# Minibinder variants against a Streptomyces ParB N-terminal domain-containing protein

The starting design was a helical minibinder of 92 residues, modelled with its second helix lying across strands and loops of a ParB N-terminal domain-containing protein from Streptomyces.

Target sequence: MTARVVDGKPWTGRMRTAALRRGLVRPAEFSTWIGARRYHERHGRDRQVLEKLRASIPRDGIREPLLLGVRATDRLVFVFEGHHRAVIALELGVRSFPFQWFWDPDVKVVEHEPFPHHALGPDGQDWLCHQEARS

Starting binder sequence: HKEELEKVLEKAKEYVRKGPLSEFISKVAYFNVKKQMRKIVPLEDPDARKFIDDFKDEFKKVLKQGSKEKMIAFLEKNTNLHYERIVKPREQ

Here is the predicted structure of the unmutated complex.
Amino acid sequence: MTARVVDGKPWTGRMRTAALRRGLVRPAEFSTWIGARRYHERHGRDRQVLEKLRASIPRDGIREPLLLGVRATDRLVFVFEGHHRAVIALELGVRSFPFQWFWDPDVKVVEHEPFPHHALGPDGQDWLCHQEARS
Amino acid sequence: HKEELEKVLEKAKEYVRKGPLSEFISKVAYFNVKKQMRKIVPLEDPDARKFIDDFKDEFKKVLKQGSKEKMIAFLEKNTNLHYERIVKPREQ
Repeated sequence: MTARVVDGKPWTGRMRTAALRRGLVRPAEFSTWIGARRYHERHGRDRQVLEKLRASIPRDGIREPLLLGVRATDRLVFVFEGHHRAVIALELGVRSFPFQWFWDPDVKVVEHEPFPHHALGPDGQDWLCHQEARS
Repeated sequence: HKEELEKVLEKAKEYVRKGPLSEFISKVAYFNVKKQMRKIVPLEDPDARKFIDDFKDEFKKVLKQGSKEKMIAFLEKNTNLHYERIVKPREQ
């Protein structure tokens, strides 16, 4: 069966929040997740987003996938979009989060190409979850 | 710093132009431009912070319009404005 490129629709997976805590997935725009949280708490608009997420995530889980970039040169993994959701996932101890990913900087999307789990180390598969069933 | 912004802008426009129409491609293009803006003038600068907030708010609106042409124009407009309003005054 020949793989087909779908209109920019990436593979969607689920990752254990502990990957953020262990430093295997880093914030793209901050030095640390602790620093990201402190920055967002000081800025009024970002603080309001955090407060909304604190209310909604326990009820609904994290619904919108985080956007991960895998740096092609060294396989380092960064959160490009979803820093507020990541910060709250860490704060509340949420077990896992949904994500989409791309190769940074080449923006390569191949239909059904799974996340390159070795980017998370030799045991990288252990940080990925099967898709969460609704029930 | 103008050259750095021009390089990321041209790359971002090319991603949107050559790729399929998709929110994913538009997000990646936007975040690459935003990352370069924040690298040049960090968000500790309140004018840079306000610019980035406005840039984000406008991105959300343009993304919903579903147009490559509007997304490309948006990225170009805001990159030029970032240079003129935020970067250029600080290079003197």

On binder helix 2, Phe24, Val28 and Phe31 covered a largely hydrophobic target surface that included Pro10, Leu67, Phe80, Phe102, Val107 and Val109. Binder Lys27 paired with target Glu64, and binder Lys34 and Arg38 with target Glu29. Helix 1 touched the target loop around Val107, while helix 3 met target His43 and Arg45.

Every structure and every effect on binding here was a computational prediction, not a measurement. Each variant was built on and compared with the current lead, initially the starting design.

1. With Tyr15 to Lys and Arg49 to Tyr, predicted association with the target seemed to hold. On helix 1, Lys15 kept the tyrosine's contact with target Val107 but lost Asp106. On helix 3, Tyr49 lay against target Tyr39 as well as His43. The loss and gain may have cancelled, and neither edit was kept.

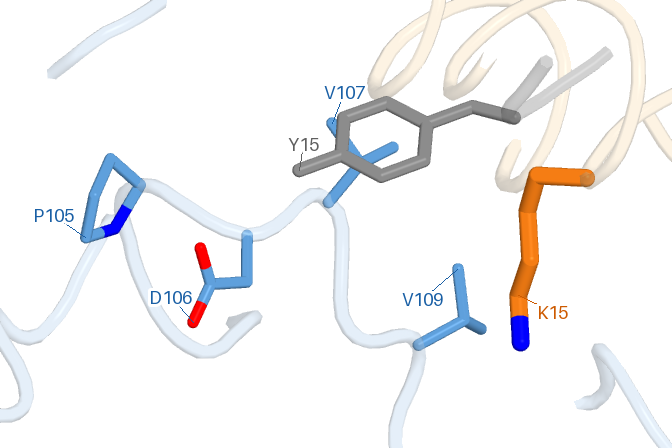
Tyr15 to Lys near target Asp106 and Val107, with the old side chain gray, the new one orange and target residues blue. In every panel, a dashed line is a polar contact in that particular model; a bond that most other predictions lack is treated as absent in the text.

2. Val28 to Ile with Thr79 to Ile gave an equally effective binder in the model. Ile28 still met target Phe102 and Val107 but left Leu67, so the extra carbon found no new partner. Position 79, on helix 4, had no lasting target contact as either residue. The current lead stood.

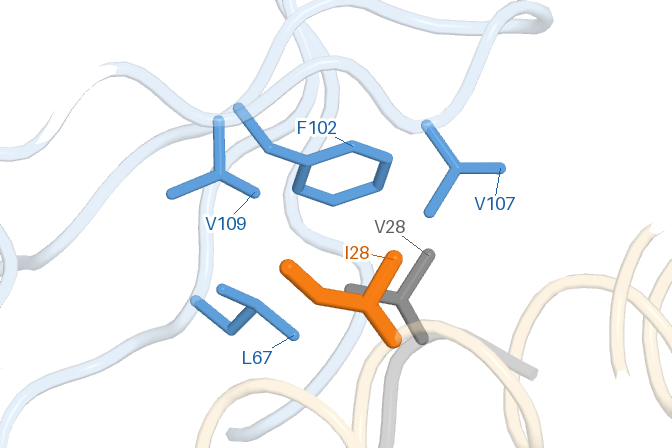
Val28 to Ile among target Leu67, Phe102 and Val107.

3. The Lys35 to Arg variant was predicted to bind about as strongly. The lysine, on helix 2, had only grazed target Ala28 and Phe80, whereas arginine rested on Phe80 and formed a salt bridge with Asp104. Exposed charge pairs compete with water, which may explain the lack of benefit. Lys35 stayed.

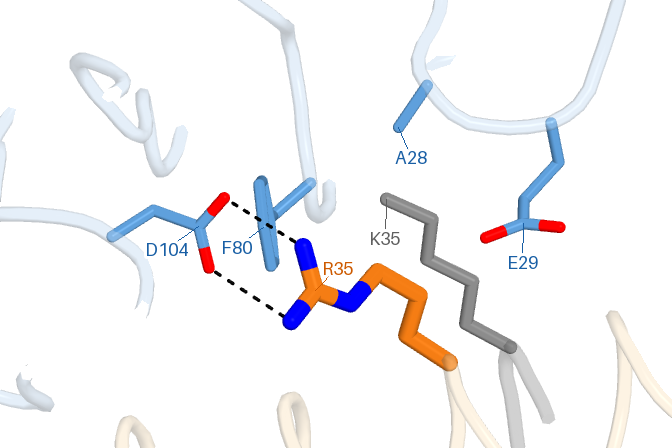
Lys35 to Arg beside target Ala28, Phe80 and Asp104.

4. Phe24 to Leu made no appreciable difference to predicted binding. The ring had touched target Pro10, Leu67, Gln100 and Val109, and leucine reached only Val109. The contacts did not explain this tolerance. Phe24 was retained.

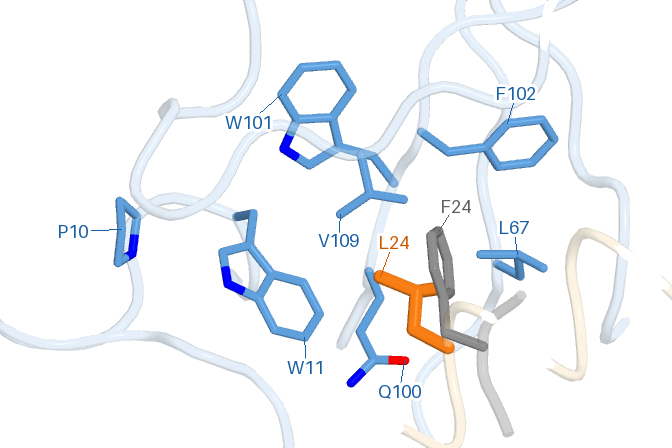
Phe24 to Leu with target Pro10, Leu67, Gln100 and Val109.

5. Phe24 to Val with Lys35 to Val left the design binding much as before in the model. Val24 touched only target Pro10, and Val35 made no persistent contact. Binder Lys27 gained a salt bridge with target Glu81, perhaps offsetting the lost packing. Neither edit was carried forward.

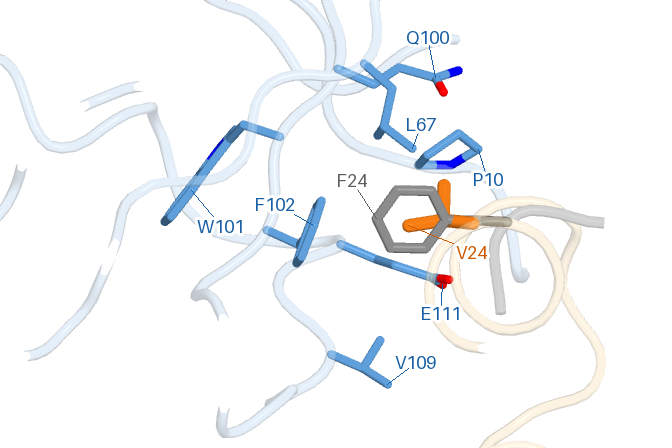
Phe24 to Val near target Pro10, Leu67 and Val109.

6. Tyr15 to Leu appeared to boost predicted binding. Leucine kept target Val107 and released Asp106. Binder Lys11 gained a hydrogen bond to the target Pro105 backbone and contact with Val107, which binder Val28 lost, while binder Ile25 reached target Val109. The smaller side chain may have let helix 1 settle against this loop. This variant became the current lead.

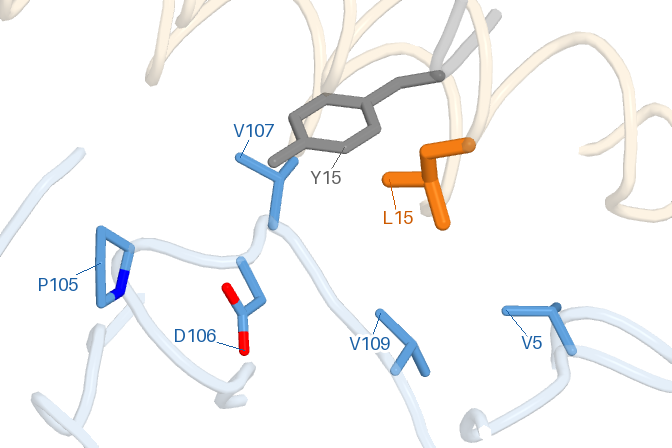
Tyr15 to Leu beside target Pro105, Asp106, Val107 and Val109.

7. With Leu15 to Tyr and Arg49 to Ser, modelled association seemed to deteriorate. Tyr15 touched target Val107 and Val109, but the binder lost Lys11's hydrogen bond and Ile25's packing. Ser49 exchanged contacts with target His43 for a hydrogen bond to Tyr39. The result fitted a preference for leucine at 15, though serine may have contributed. Both edits were dropped.

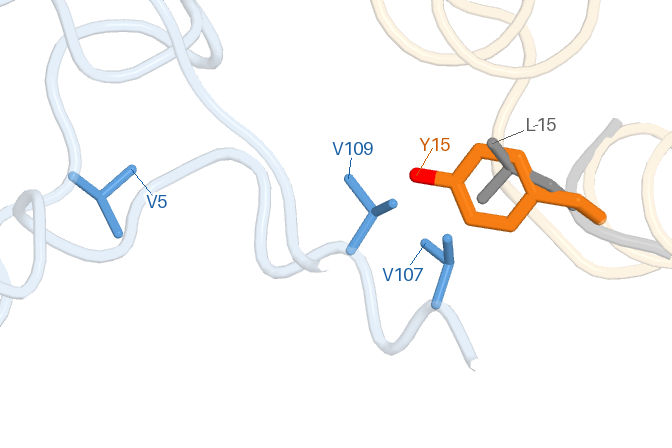
Leu15 to Tyr near target Val5, Val107 and Val109.

8. Arg38 to Ile gave a far weaker predicted binder. The arginine, on helix 2, had held target Glu29 through a salt bridge and a backbone hydrogen bond, neither of which an isoleucine side chain can form. The variant could not be placed reliably on the target, so that explanation remained tentative. The current lead kept Arg38.

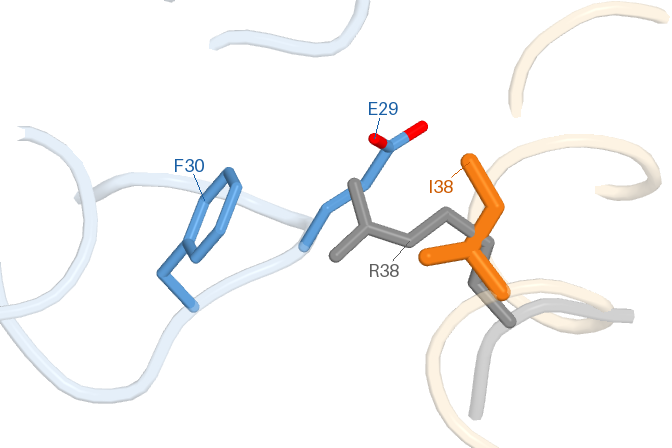
Arg38 to Ile, laid onto the earlier design's pose, near target Glu29 and Phe30.

9. The variant with Phe31 to Ala and Arg49 to Lys was predicted to bind far more strongly. Ala31 gave up target Leu67 but still met Phe80 and Glu81, and that glutamate gained packing from binder Tyr30 and a salt bridge from binder Lys34. Lys49 lost a hydrogen bond to target His43 but lay against it and Tyr39, and paired with Asp46. Removing the ring plausibly let helix 2 seat better, although neither edit was tested alone. Both entered the current lead.

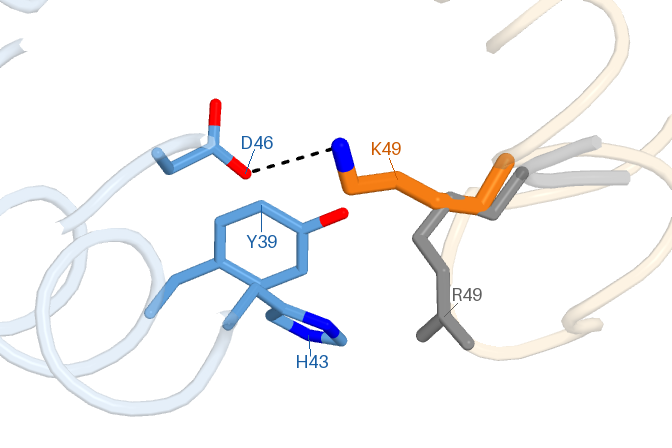
Arg49 to Lys among target Tyr39, His43 and Asp46.

10. Lys27 to Gln made little difference to computed binding. Lysine had paired with target Glu64 and touched Leu67, but sat near the positive Arg85. Glutamine only brushed Glu64 and Leu67, so an attraction and a repulsion may have disappeared together. Lys27 stayed.

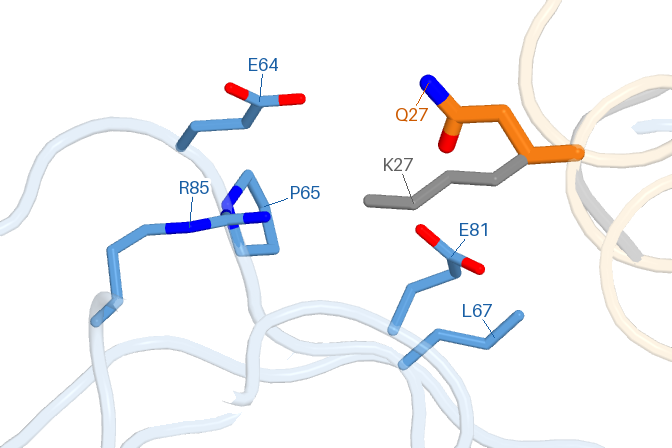
Lys27 to Gln near target Glu64, Leu67 and Arg85.

11. Phe24 to Thr with Asn32 to Trp made the design bind far worse in the model. Thr24 left target Pro10 and Val109, touching Trp11 and hydrogen bonding to Gln100. Trp32, on helix 2, kept target Val107 and bonded to Asp104 but lost Phe80 and Phe102. Binder Lys11 also lost its salt bridge with target Asp106. Either reduced packing at 24 or bulk at 32 could have been responsible, and neither edit was kept.

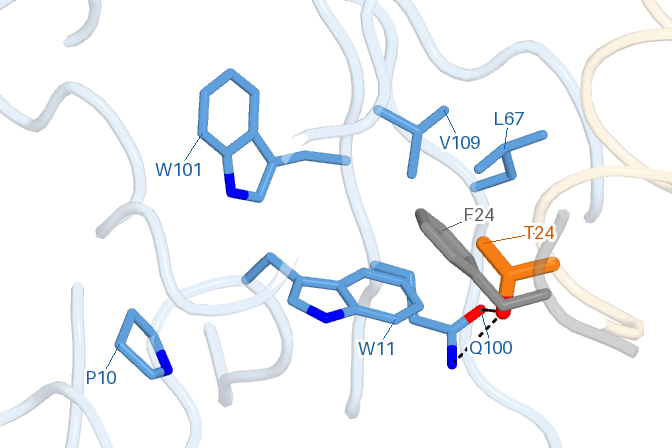
Phe24 to Thr with target Pro10, Trp11, Gln100 and Val109.

12. Phe24 to Tyr with Ala31 to Arg appeared to compromise predicted binding severely. Tyr24 added target Leu67 and a hydrogen bond to the Trp101 backbone, and Arg31 paired with target Glu81. However, binder Lys11, Ile25 and Tyr30 each lost an interaction. The larger side chains may have made local gains at the expense of overall fit. Both were discarded.

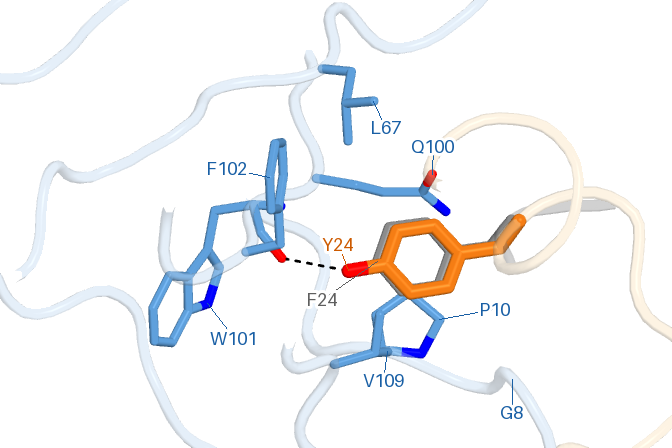
Phe24 to Tyr beside target Pro10, Leu67, Gln100 and Trp101.

13. With Asn32 to Ala, predicted association seemed to improve. Asparagine had touched target Phe80, Phe102 and Val107, and alanine kept only Val107. Farther away, binder loop residues Pro20 and Leu43 reached target Gly8 and Phe30, respectively. Removing a polar amide from a hydrophobic surface, and making room there, may have helped the binder settle. Ala32 joined the current lead.

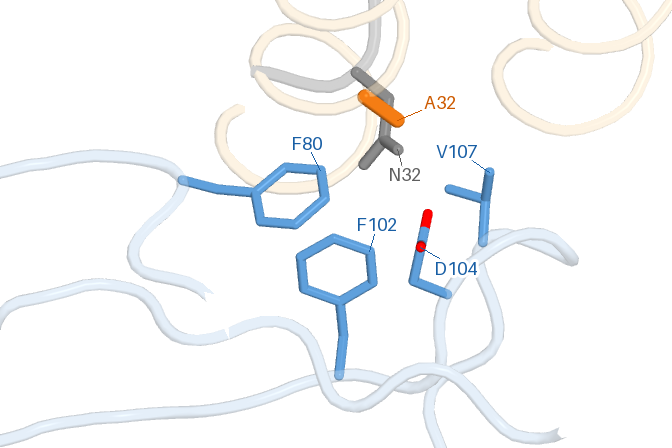
Asn32 to Ala among target Phe80, Phe102 and Val107.

14. Ile25 to Tyr with Arg38 to Ile gave a stronger predicted binder. Tyr25, on helix 2, kept target Val109 and added a hydrogen bond to Glu111. Ile38 rested on target Glu29 without the salt bridge, and the binder's Leu43 backbone bonded to target Tyr39. Given variant 8, either Tyr25 outweighed a cost at 38 or the intervening edits had made the arginine dispensable. Both edits were carried forward.

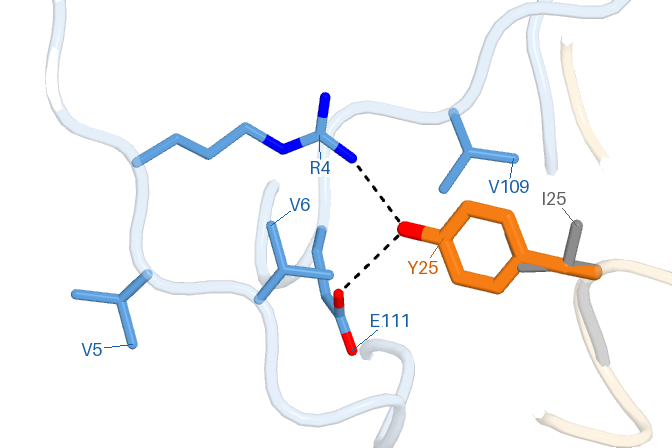
Ile25 to Tyr near target Val109 and Glu111.

15. The variant with Lys34 to Arg and Lys35 to Arg was expected to bind about as strongly. Arg34 kept the salt bridge with target Glu29 but lost that with Glu81. Arg35 stayed on target Phe80 and added packing and a backbone hydrogen bond at Ala28. With charge preserved, this looked like an even trade, and both lysines stayed.

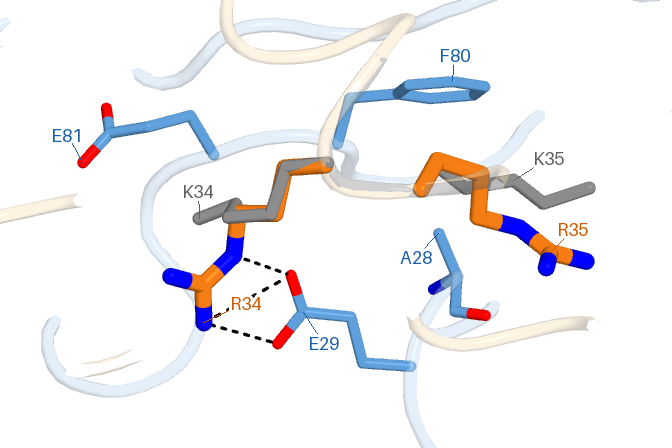
Lys34 to Arg and Lys35 to Arg with target Ala28, Glu29, Phe80 and Glu81.

16. Phe24 to Ile with Ala32 to Leu greatly impaired modelled binding. Ile24 exchanged target Pro10 for Trp11, and Leu32 added target Phe102. Binder Lys11 lost target Asp106, and binder Asp53 came near the like charge of target Asp46. As in variant 11, bulk at 32 may have shifted the binder, but the edit at 24 prevented a firm assignment. The current lead was unchanged.

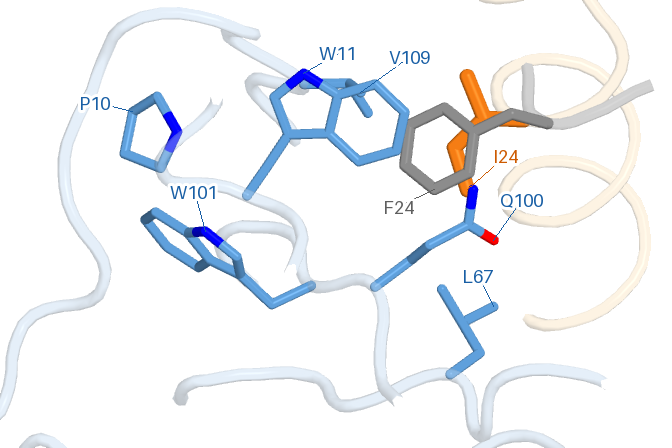
Phe24 to Ile near target Pro10, Trp11, Gln100 and Val109.

17. Ala31 to Trp made the design bind far worse in the prediction. Tryptophan added target Leu67 to Phe80 and Glu81, and binder Lys35 paired with target Asp104, but binder Lys34 lost its salt bridge with target Glu81. This single edit was the clearest sign that position 31 suited a small residue, even though a large one touched more of the target. Ala31 was retained.

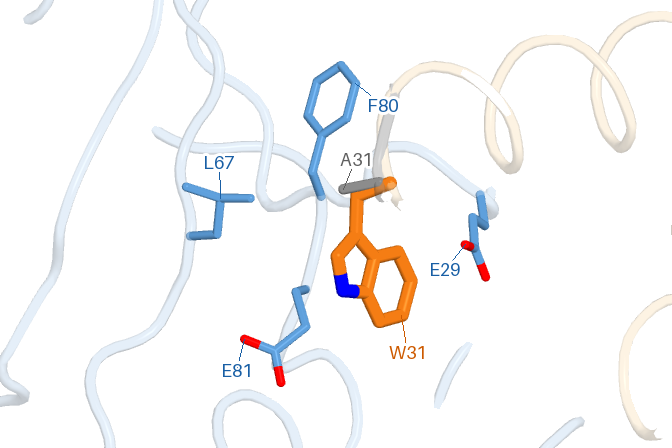
Ala31 to Trp among target Leu67, Phe80 and Glu81.

The best design overall was variant 14, predicted to bind far better than the start and with a confidently modelled interface. It carried Tyr15 to Leu, Ile25 to Tyr, Phe31 to Ala, Asn32 to Ala, Arg38 to Ile and Arg49 to Lys.

Final binder sequence: HKEELEKVLEKAKELVRKGPLSEFYSKVAYAAVKKQMIKIVPLEDPDAKKFIDDFKDEFKKVLKQGSKEKMIAFLEKNTNLHYERIVKPREQ

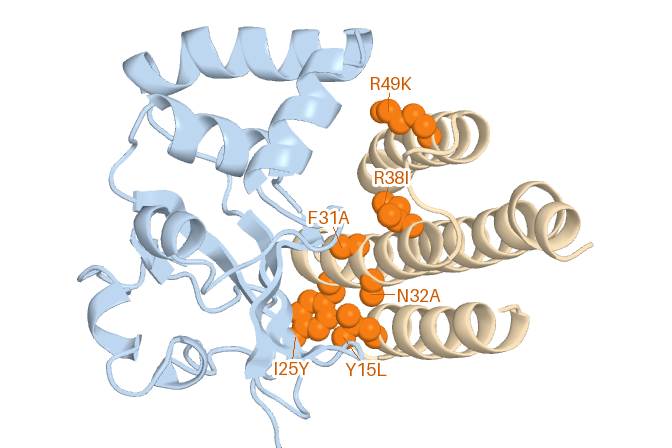
The final complex, with the target pale blue, the binder pale orange and side chains that differ from the start as orange spheres.

The predictions favored a binder whose helix 2 presented small side chains at 31 and 32 to target Phe80, Glu81 and Val107. Binder Leu15, Phe24 and Val28 supplied hydrophobic cover around target Val109, with leucine preferred to tyrosine at 15. Smaller aliphatic residues at 24 were tolerated in the starting design, and later replacements were never tested alone.

Around this core, the favored design placed lysines at 11, 27, 34 and 49 against target carboxylates and Tyr25 against target Glu111, although Lys27 was replaceable and Tyr25 and Lys49 each arrived with another edit. The predictions argued against bulk at 31, probably also at 32, and against removing Arg38 without support elsewhere in the interface. Extra contacts at one residue were a poor guide to predicted binding when its neighbors lost theirs.